Q: Take a 94-residue minibinder designed against an NADPH-dependent FMN reductase from Micrococcales, where the target chain may be one domain of the protein. How does the starting design sit on it?
Target sequence: MARIAAISSSPSSTSRTDAVLGTVTDSLTRTGHSISPIVLRDLPADALLRADTNDADVAHAVQTLTSSDAVIVTTPVYKASFGGLLKVFLDLPQYALQGKAVLPLATGGTPAHVLVVDYALRPVLSSLGATHITPGWFVLSQHVAIDADGAVTVDDASGAPLREVTDGFAQAIARLDPVVRQHVAVA
Starting binder sequence: GEKEVEEILEKLINLDEKEFEKELKKIKKEFPDDAVEIFKAFIIKLLKKIKKNKYKDDFSSHLFRLLQILARFWVKNYPDSSEELAILLIKADQ

Predicted complex (target, then binder):
Amino acid sequence: MARIAAISSSPSSTSRTDAVLGTVTDSLTRTGHSISPIVLRDLPADALLRADTNDADVAHAVQTLTSSDAVIVTTPVYKASFGGLLKVFLDLPQYALQGKAVLPLATGGTPAHVLVVDYALRPVLSSLGATHITPGWFVLSQHVAIDADGAVTVDDASGAPLREVTDGFAQAIARLDPVVRQHVAVA
Amino acid sequence: GEKEVEEILEKLINLDEKEFEKELKKIKKEFPDDAVEIFKAFIIKLLKKIKKNKYKDDFSSHLFRLLQILARFWVKNYPDSSEELAILLIKADQ
């Protein structure tokens, strides 16, 4: 069991990006992992923009991130890149991703934005010390449906790859487990 | 020529994911001066076909996977050209 920080960076509370995050976190919870959500839209916007790490809500979100074993980063595509709300938050901690498994996920309306994960977002995650950024997935928004009751359906065109990258992330978490690493070092 | 490039592109589009990854490495190794232009042409072809096929059928799903594999391959193997790829993707979508 690992403590996983799940960063929700969509500014909208009913977003396809959050729907994708939910399918991934539900899968990880079923396999015994603990999910700690970090919902950026719920943080005080003025504190975020001023980089006020003394604000109680901002400090708590940063502590949740730094104390986690692994991190899921989700973002909608804005202007061919990741969202500004995510960047504002990621600007706050130093080296918060060192030694952690990191799963980057994005949603967008056109295949033209497939580079957002590996070209736009990965360098930012690397600057936070992430050395175990597992393969992510760019999900076409057309593959995600949310009905009036909030039920999420993900077309298998993205559903199958999402399961694949989620499994790879879980494997990376297991390889970083201090108990597993300790057994290998002693043996 | 253009005819030979088109034959390469038609081969690529029909490969499964593992064969596709191997073929990308082979093209890079065997045609180092032409590889980037081949990959650009393939990306344009993929985007046109994905758009034409409505994003949800099995063939579009296959093409979308190849596109993400190629994008990942490009960023790893041609990091200094990744901005060029980003611009190509945006322009080809227009």
């Amino acid at each position: 069991m690992a403590r996983i920080a799940a960063i929700s960076s969509s500014p909208s509370s009913t977003s396809r990006t959050d729907a994708v995050l939910g399918t991934v976190t539900d899968s990880l919870t079923r396999t015994g992992h603990s999910i700690s959500p970090i919902v950026l839209r719920d943080l005080p916007a003025d504190a975020l923009l001023r980089a006020d790490t003394n604000d109680a809500d901002v400090a708590h979100a940063v502590q949740t991130l730094t104390s986690s074993d692994a991190v899921i980063v989700t973002t909608p595509v804005y202007k061919a890149s990741f969202g500004g709300l995510l960047k504002v938050f990621l600007d706050l901690p130093q080296y918060a991703l060192q030694g952690k498994a990191v799963l980057p996920l994005a949603t967008g309306g056109t295949p033209a934005h497939v580079l957002v994960v590996d070209y736009a977002l990965r360098p930012v995650l690397s600057s936070l010390g992430a050395t175990h950024i597992t393969p992510g997935w760019f999900v076409l928004s057309q593959h995600v449906a949310i009905d009036a009751d909030g039920a999420v359906t993900v077309d298998d065109a993205s559903g199958a790859p999402l399961r694949e990258v989620t499994d790879g992330f879980a494997q990376a978490i297991a390889r970083l487990d201090p108990v597993v690493r300790q057994h290998v070092a002693v043996a | 020529g253009e005819k030979e490039v088109e034959e390469i592109l038609e081969k690529l589009i029909n490969l499964d994911e593992k064969e596709f990854e191997k073929e990308l490495k082979k093209i890079k190794k065997e045609f180092p001066d032409d590889a980037v232009e081949i990959f650009k042409a393939f990306i344009i072809k993929l985007l046109k076909k994905i758009k034409k096929n409505k994003y949800k059928d099995d063939f579009s799903s296959h093409l979308f996977r190849l596109l993400q594999i190629l994008a990942r391959f490009w960023v790893k193997n041609y990091p200094d050209s990744s901005e060029e790829l980003a611009i190509l993707l945006i322009k080809a979508d227009q």

A: It lies mainly along two of its helices. On the fourth, the binder's Phe64 packs against the target's Pro111, Trp137, Phe138, Leu140 and His143. Arg65 forms a salt bridge with the target's Glu164, and Arg72 forms one with Asp118. The side chains of Gln68 and Arg72 also hydrogen-bond to the target's backbone, at Phe138 and Gly136. On the fifth helix, Ser82 and Ala86 touch the target's Tyr119, Leu85 and Leu89 rest on Leu115, and Asp93 hydrogen-bonds to Thr110. Tyr55, in a loop, reaches Pro111, Leu140 and Gln142. All of this is computed: a model predicts the interfaces and scores the binding changes from them, and nothing here has been measured. Each candidate is compared with the baseline, meaning the best design so far.

Q: Is predicted binding impaired by glycine in place of Leu47, on the third helix, together with alanine in place of Ser82, on the fifth?

A: Yes, impaired, according to the model, so the baseline stays. Leu47 packs on the target's Pro111, and Gly47 has no steady contact there. Ala82 still touches Tyr119, as Ser82 did. The likely reason is that glycine has no side chain to cover the proline, though the two substitutions were made together.

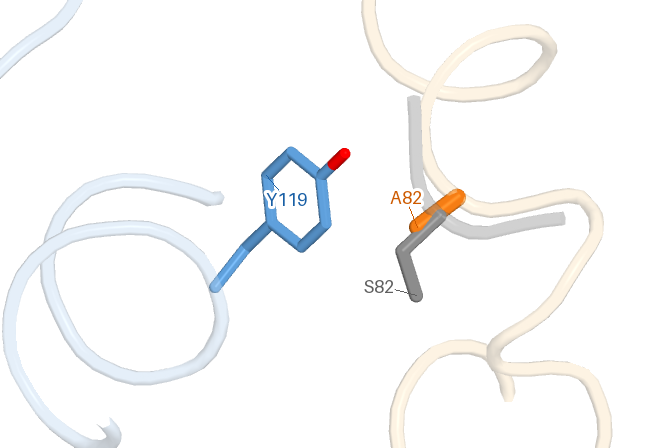
Alanine in place of Ser82 near the target's Tyr119, with the old side chain gray, the new one orange and the target's residues blue. Only one of the repeated predictions is pictured each time, with dashes for its possible hydrogen bonds; some don't hold up in repeat predictions, and the text doesn't count them.

Q: On the fourth helix, does a candidate with tryptophan in place of Phe64 and methionine in place of Arg72 help or hurt predicted binding?

A: Hurts, and by a large margin in the prediction. The baseline is unchanged. The model doesn't settle on a trustworthy placement for this candidate, so its new contacts can't be read. What is at stake is clear from the baseline: Phe64's broad packing, and Arg72's salt bridge with the target's Asp118. Methionine carries no charge, so it can't replace that bridge, which may be part of the loss.

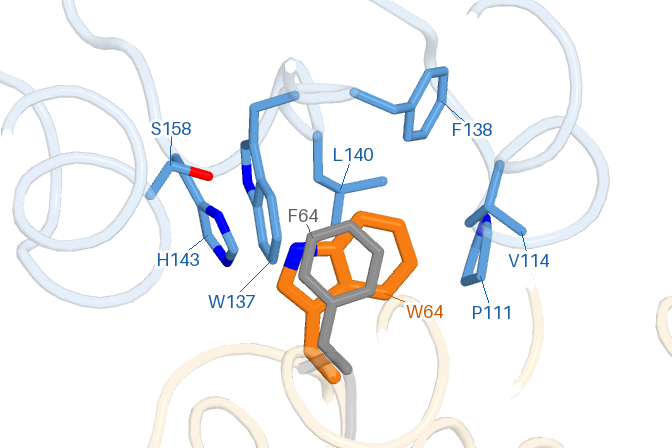
Tryptophan in place of Phe64, drawn with the target's Pro111, Val114, Trp137, Phe138, Leu140, His143 and Ser158.

Q: What consequence do serine in place of Leu89 and asparagine in place of Asp93, both on the fifth helix, have for the predicted binding of the binder to the target?

A: Binding becomes weaker in the model, and the baseline stands. Leu89 packs on the target's Ala112 and Leu115, while Ser89 only grazes them. Asn93 keeps both the hydrogen bond to Thr110 and the packing on Ala112. The shorter, polar serine is a plausible cause, but the loss of Asp93's charge can't be ruled out.

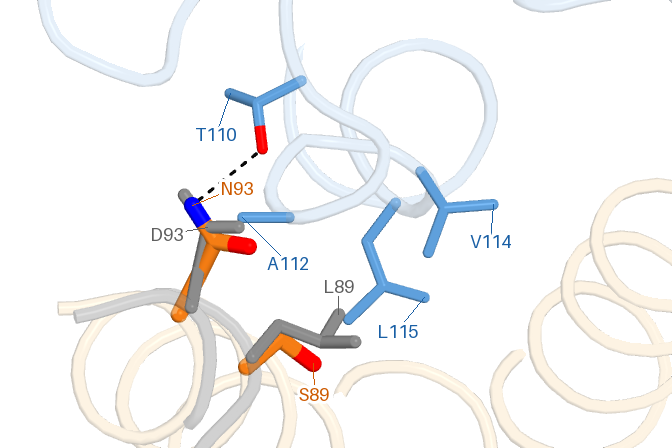
Serine in place of Leu89 and asparagine in place of Asp93, with the target's Thr110, Ala112, Val114 and Leu115.

Q: State whether isoleucine in place of Ser82 plus threonine in place of Ala86 is favourable or unfavourable for predicted binding.

A: Unfavourable, by the model's reckoning; neither substitution is kept. Ile82 still packs on the target's Tyr119, but Thr86 gives up Ala86's contact with that tyrosine for a faint touch on Leu115. Elsewhere, Phe64 loses His143 and Val75 loses Asp118. The bulkier side chains may fit poorly beside Tyr119, though that is an inference about the pair.

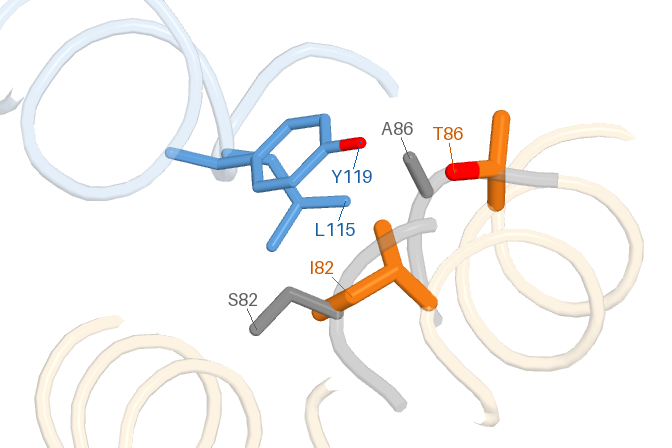
Isoleucine in place of Ser82 and threonine in place of Ala86, near the target's Leu115 and Tyr119.

Q: Should I expect lysine in place of Tyr55, in the loop, and methionine in place of Ala71, on the fourth helix, to boost binding?

A: No, expect a decline, so the baseline remains. Tyr55 packs on the target's Pro111, Leu140 and Gln142, and Lys55 holds none of them steadily. Met71 does better than Ala71, turning a slight touch on Val114 and Leu115 into real packing. That gain evidently doesn't rescue the candidate. Lysine lacks the aromatic ring that covered this patch, which may be why.

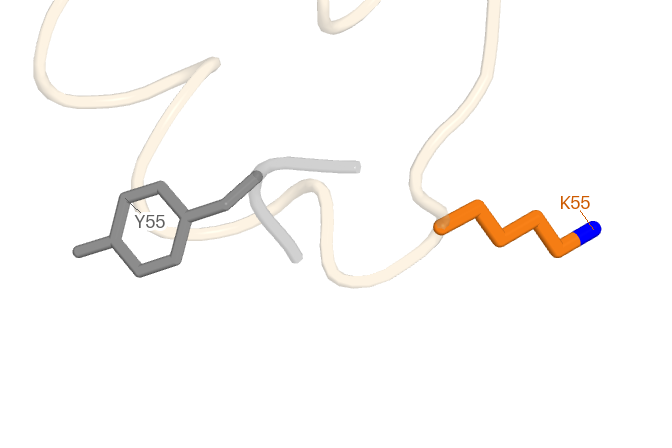
Lysine in place of Tyr55, with the old binder laid onto the new pose and no target residue close enough to be drawn.

Q: Is predicted binding impaired by threonine in place of Lys56, in the loop, along with isoleucine in place of Gln68, on the fourth helix?

A: Yes, impaired in the prediction, and the baseline holds. Gln68 packs on the target's Val114, Trp137 and Phe138, and its side chain hydrogen-bonds to Phe138's backbone. Ile68 keeps only the packing on Val114 and Trp137. Thr56 adds no more than faint touches to Gln142, His143 and Asp155, where Lys56 had no steady contact. Isoleucine's side chain can't hydrogen-bond, which probably contributes.

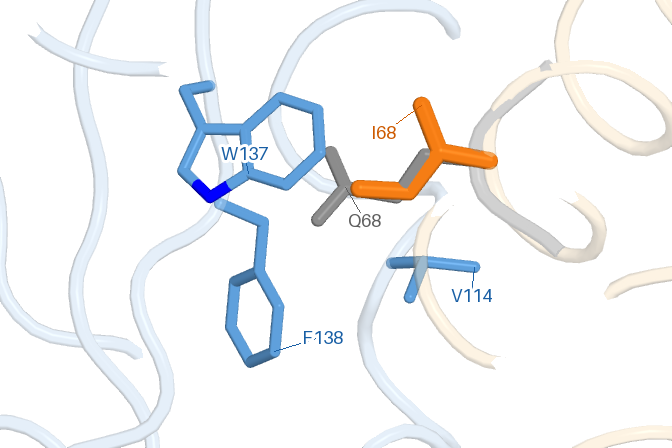
Isoleucine in place of Gln68, with the target's Val114, Trp137 and Phe138.

Q: Does a candidate with glutamate in place of Leu85 and aspartate in place of Ala86, neighbours on the fifth helix, help or hurt predicted binding?

A: Hurts, the model says, and both are dropped. Leu85 packs on the target's Leu115 and Ala86 on Tyr119; neither acidic replacement makes a steady contact. Ser82 also loses Tyr119, and Leu89 loses Ala112. Charged side chains are probably a poor match for a surface that offers leucine, alanine and a tyrosine ring.

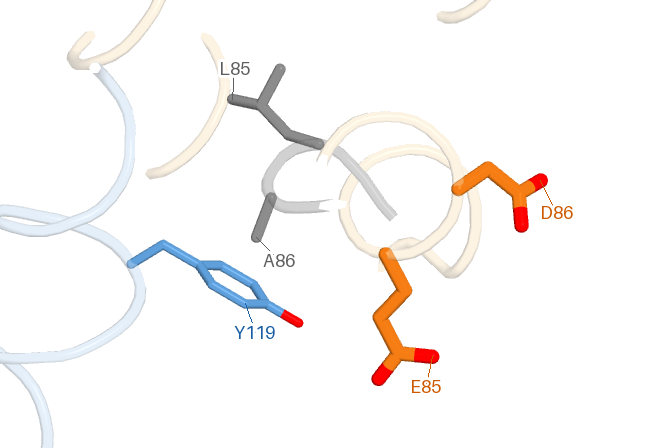
Glutamate in place of Leu85 and aspartate in place of Ala86, with the old binder laid onto the new pose near the target's Tyr119.

Q: What consequence do glutamate in place of Lys56 and leucine in place of Asp93 have for predicted binding to the target?

A: Binding becomes weaker in the prediction, leaving the baseline as it was. Leu93 packs on the target's Pro111 and Ala112, but Asp93's hydrogen bond to Thr110 is gone. Position 56 has no steady contact before or after. Leucine can't form that hydrogen bond with its side chain, a likely cost that the extra packing doesn't visibly repay.

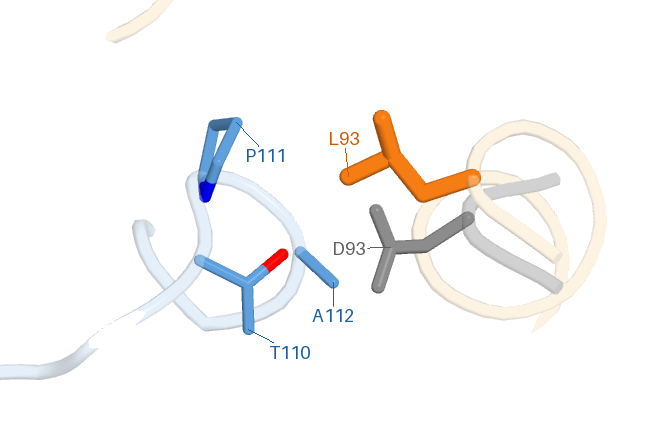
Leucine in place of Asp93, with the target's Thr110, Pro111 and Ala112.

Q: State whether phenylalanine in place of Tyr55, combined with methionine in place of Arg72, is favourable or unfavourable for predicted binding.

A: Unfavourable in the model, so neither is carried forward. Phe55 keeps the target's Pro111 and Leu140, loses Gln142, and gains a hydrogen bond from its own backbone to His143. Met72 still packs on Asp118 but has neither the salt bridge nor the hydrogen bond to Gly136's backbone. The lost charge at position 72 is the likelier culprit, though the pair isn't separated.

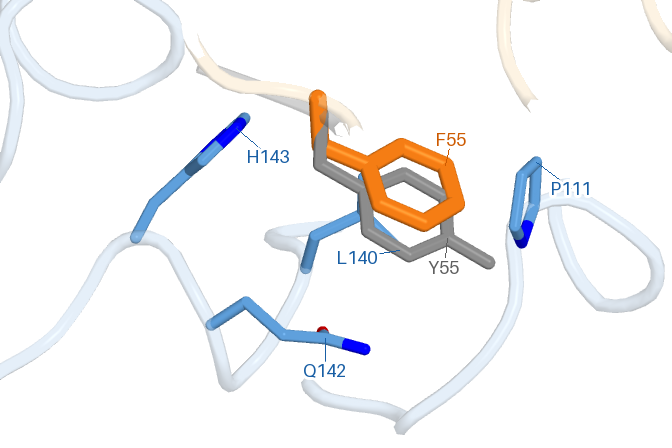
Phenylalanine in place of Tyr55, with the target's Pro111, Leu140, Gln142 and His143.

Q: Should I expect phenylalanine in place of Leu85 and isoleucine in place of Ala86 to boost binding?

A: No, expect a decline, with the baseline kept. The contacts don't explain it well. Phe85 still packs on the target's Leu115, and Ile86 keeps Tyr119 while adding Leu115. The one loss is Leu67's contact with Pro111. Both new side chains are larger, so crowding is possible, but that is only a guess from size.

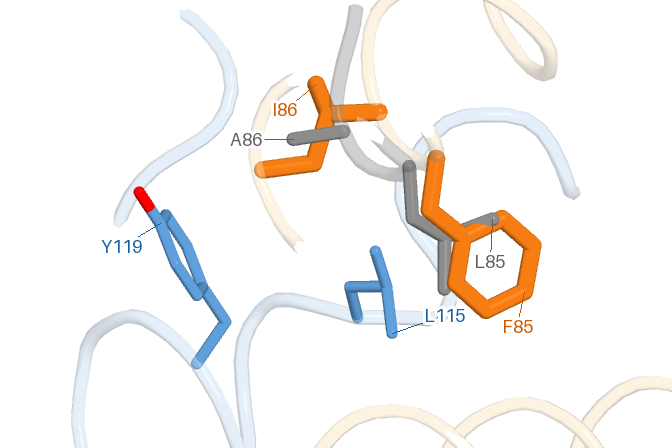
Phenylalanine in place of Leu85 and isoleucine in place of Ala86, with the target's Leu115 and Tyr119.

Q: Is predicted binding impaired by valine in place of Ala71, on the fourth helix, and serine in place of Ala86, on the fifth?

A: Yes, impaired, on the model's estimate; the baseline stays put. Val71 packs properly on the target's Val114 and Leu115, which Ala71 only brushes. Ser86, however, trades Ala86's contact with Tyr119 for a faint one with Leu115. Serine's polarity may suit this spot less well than alanine, but the result belongs to the pair.

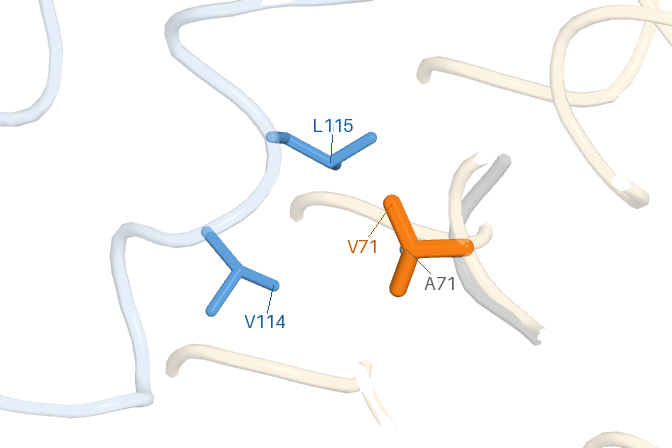
Valine in place of Ala71, with the target's Val114 and Leu115.

Q: Does a candidate with asparagine in place of Leu89 and glutamate in place of Asp93 help or hurt predicted binding?

A: Hurts, in the model's view, and the baseline is retained. Asn89 still packs on the target's Leu115 but loses Ala112. Glu93 leaves Thr110 and Ala112 to pack on and hydrogen-bond to His113 instead. Glutamate keeps the negative charge but is longer than aspartate, which may explain the change of partner. The new hydrogen bond isn't enough to lift the candidate.

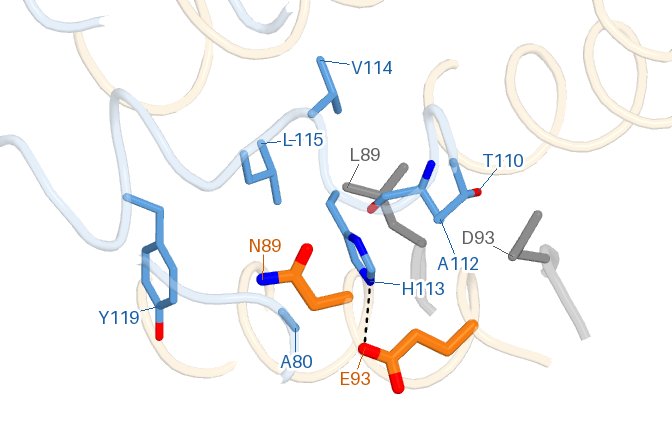
Asparagine in place of Leu89 and glutamate in place of Asp93, with the target's Ala80, Thr110, Ala112, His113, Val114, Leu115 and Tyr119.

Q: What consequence do histidine in place of Ser82 and isoleucine in place of Leu85 have for predicted binding to the target?

A: Binding becomes weaker, the model predicts, and the baseline is untouched. Yet His82 still packs on the target's Tyr119 and Ile85 still packs on Leu115, just as the originals do. The contacts therefore offer no explanation, and it is better to leave the cause open.

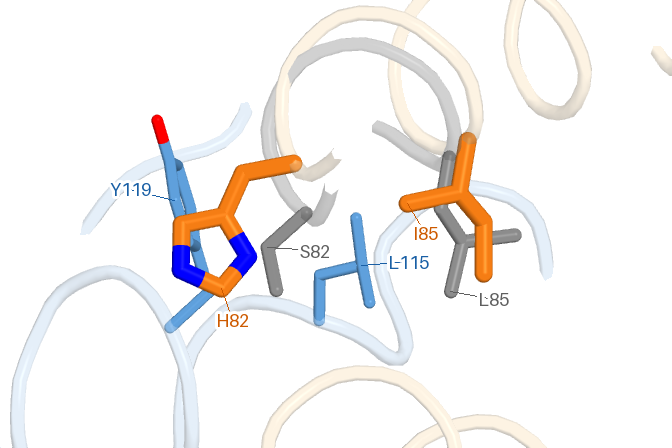
Histidine in place of Ser82 and isoleucine in place of Leu85, with the target's Leu115 and Tyr119.

Q: State whether asparagine in place of Phe64 with alanine in place of Val75, both on the fourth helix, is favourable or unfavourable for predicted binding.

A: Favourable, in the prediction. Both substitutions are carried forward, and this candidate becomes the baseline. Asn64 only skims the target's Pro111, Trp137, Leu140 and His143, where Phe64 packed firmly, while Ala75 keeps Val75's contact with Asp118. Around them, Leu47 gains Ala112, Arg72 adds packing on Asp118, and Asp93 adds packing on Thr110. Smaller side chains may let the neighbours settle closer, but the contacts don't prove that or show which substitution matters.

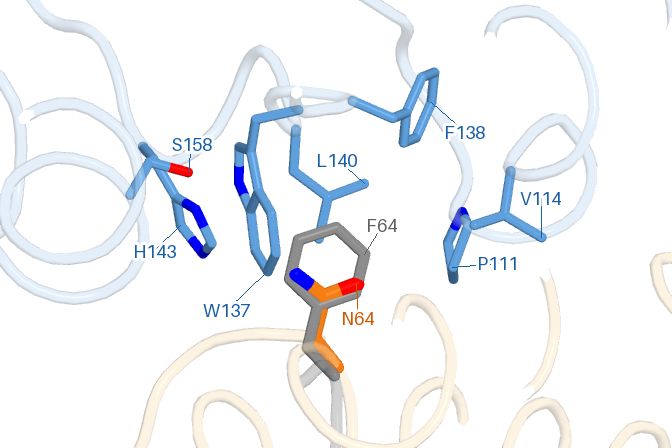
Asparagine in place of Phe64, with the target's Pro111, Val114, Trp137, Phe138, Leu140, His143 and Ser158.

Q: Should I expect proline in place of Tyr55, in the loop, and phenylalanine in place of Trp74, on the fourth helix, to boost binding?

A: Yes, a boost is likely by the model's estimate. Both are kept, joining Asn64 and Ala75 in the new baseline. Pro55 gives up the target's Pro111 and Leu140, keeps Gln142, and gains a hydrogen bond from its own backbone to His143. Position 74 has no steady contact either way. Next door, Lys56 now packs on Asp155, where opposite charges plausibly help. The separate contributions remain unknown.

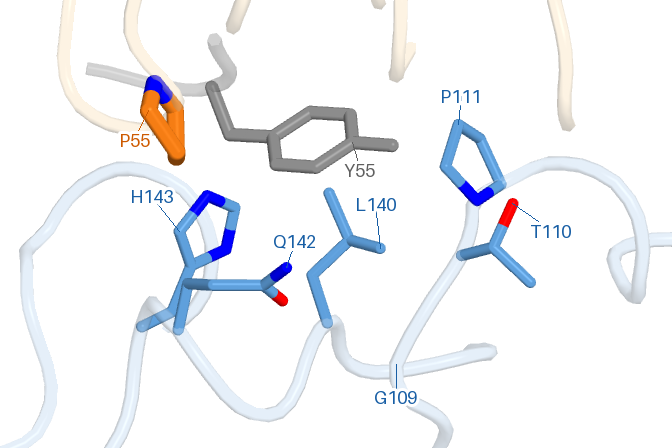
Proline in place of Tyr55, with the target's Gly109, Thr110, Pro111, Leu140, Gln142 and His143.

Q: Is predicted binding impaired by valine in place of Ser82 and threonine in place of Ala86?

A: Yes, impaired, and heavily so in the prediction; the baseline keeps its serine and alanine. Val82 holds the target's Tyr119 and adds Leu115, but Thr86 loses Tyr119 and barely meets Leu115. Farther off, Pro55 loses Gln142 and Ile90 loses Ala80. Added bulk on this face may disturb the fit, though the contacts can't assign blame between the two.

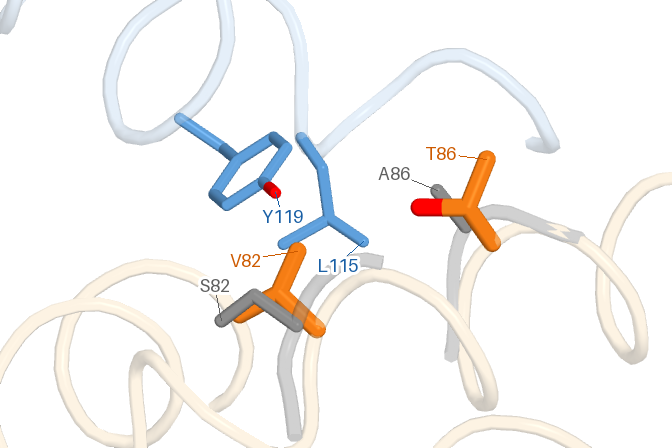
Valine in place of Ser82 and threonine in place of Ala86, with the target's Leu115 and Tyr119.

Q: Does a candidate with glutamate in place of Lys56 and tyrosine in place of Arg72 help or hurt predicted binding?

A: Hurts, with a large predicted drop, so neither is adopted. Tyr72 still packs on the target's Asp118 but loses the salt bridge, the packing on Pro135 and the hydrogen bond to Gly136's backbone. Glu56 only grazes Asp155, which Lys56 packs against. Both substitutions remove a positive charge facing an aspartate, a reasonable explanation for the pair.

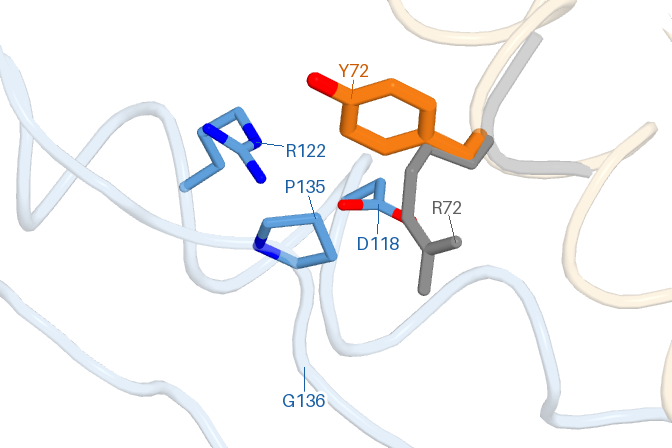
Tyrosine in place of Arg72, with the target's Asp118, Arg122, Pro135 and Gly136.

Q: What consequence do tryptophan in place of Arg65, on the fourth helix, and threonine in place of Asp93, on the fifth, have for predicted binding to the target?

A: Binding becomes much weaker in the model, and the baseline stays. Trp65 packs on the target's Trp137, Ala160 and Pro161, but Arg65's salt bridge with Glu164 is gone. Thr93 keeps Ala112 and loses both the hydrogen bond and the packing on Thr110. Tryptophan adds surface but no charge to answer the glutamate, a likely part of the loss.

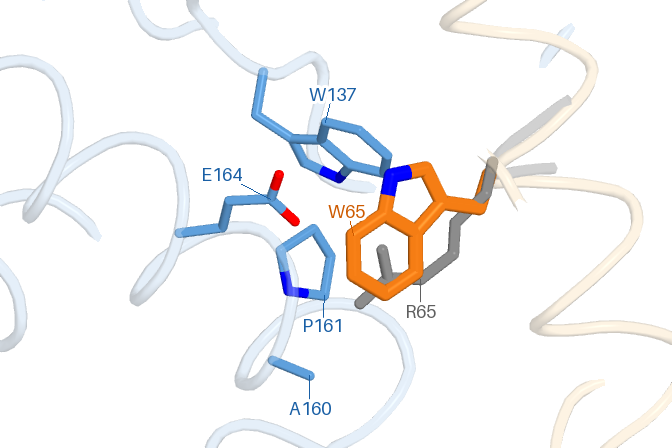
Tryptophan in place of Arg65, with the target's Trp137, Ala160, Pro161 and Glu164.

Q: Which design is the overall best, then?

A: The one carrying Pro55, Asn64, Phe74 and Ala75. It is predicted to bind far better than the starting design, and its modelled interface is a confident one, though whether it truly binds is unknown.
Best binder sequence: GEKEVEEILEKLINLDEKEFEKELKKIKKEFPDDAVEIFKAFIIKLLKKIKKNKPKDDFSSHLNRLLQILARFFAKNYPDSSEELAILLIKADQ

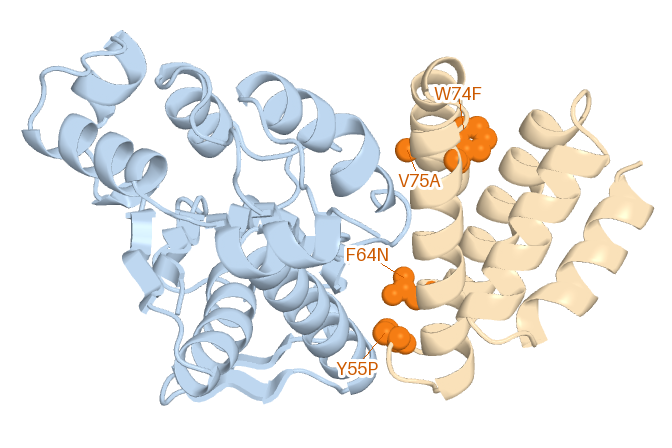
The whole final complex, with the target pale blue, the binder pale orange, and the side chains that differ from the start shown as orange spheres.

Q: What does this target want from a binder?

A: The predictions favor positive charge where the target is acidic: arginine at 65 facing Glu164, arginine at 72 facing Asp118, and lysine at 56 near Asp155. Every candidate that replaced one of these fared worse, though always with a second substitution alongside. They also favor glutamine at 68, whose side chain reaches Phe138's backbone, and aspartate at 93 beside Thr110. Asparagine at 93 kept that hydrogen bond and still came in a losing pair, so the bond alone may not be enough.

On the fifth helix, the predictions favor leucine at 85 and 89 against Leu115, and small residues, serine at 82 and alanine at 86, against Tyr119. Avoid acidic side chains at 85 and 86, and be wary of added bulk at 82 and 86. Leucine at 47 also looks worth keeping over glycine.

More contact isn't always better. Larger side chains at 71 packed more firmly, yet their candidates lost. Asparagine at 64 and proline at 55 touch less than the aromatics they replaced, yet they belong to the winning pairs. Their partners, alanine at 75 and phenylalanine at 74, may share the credit, so those pairs are best treated as units until each substitution is tested alone.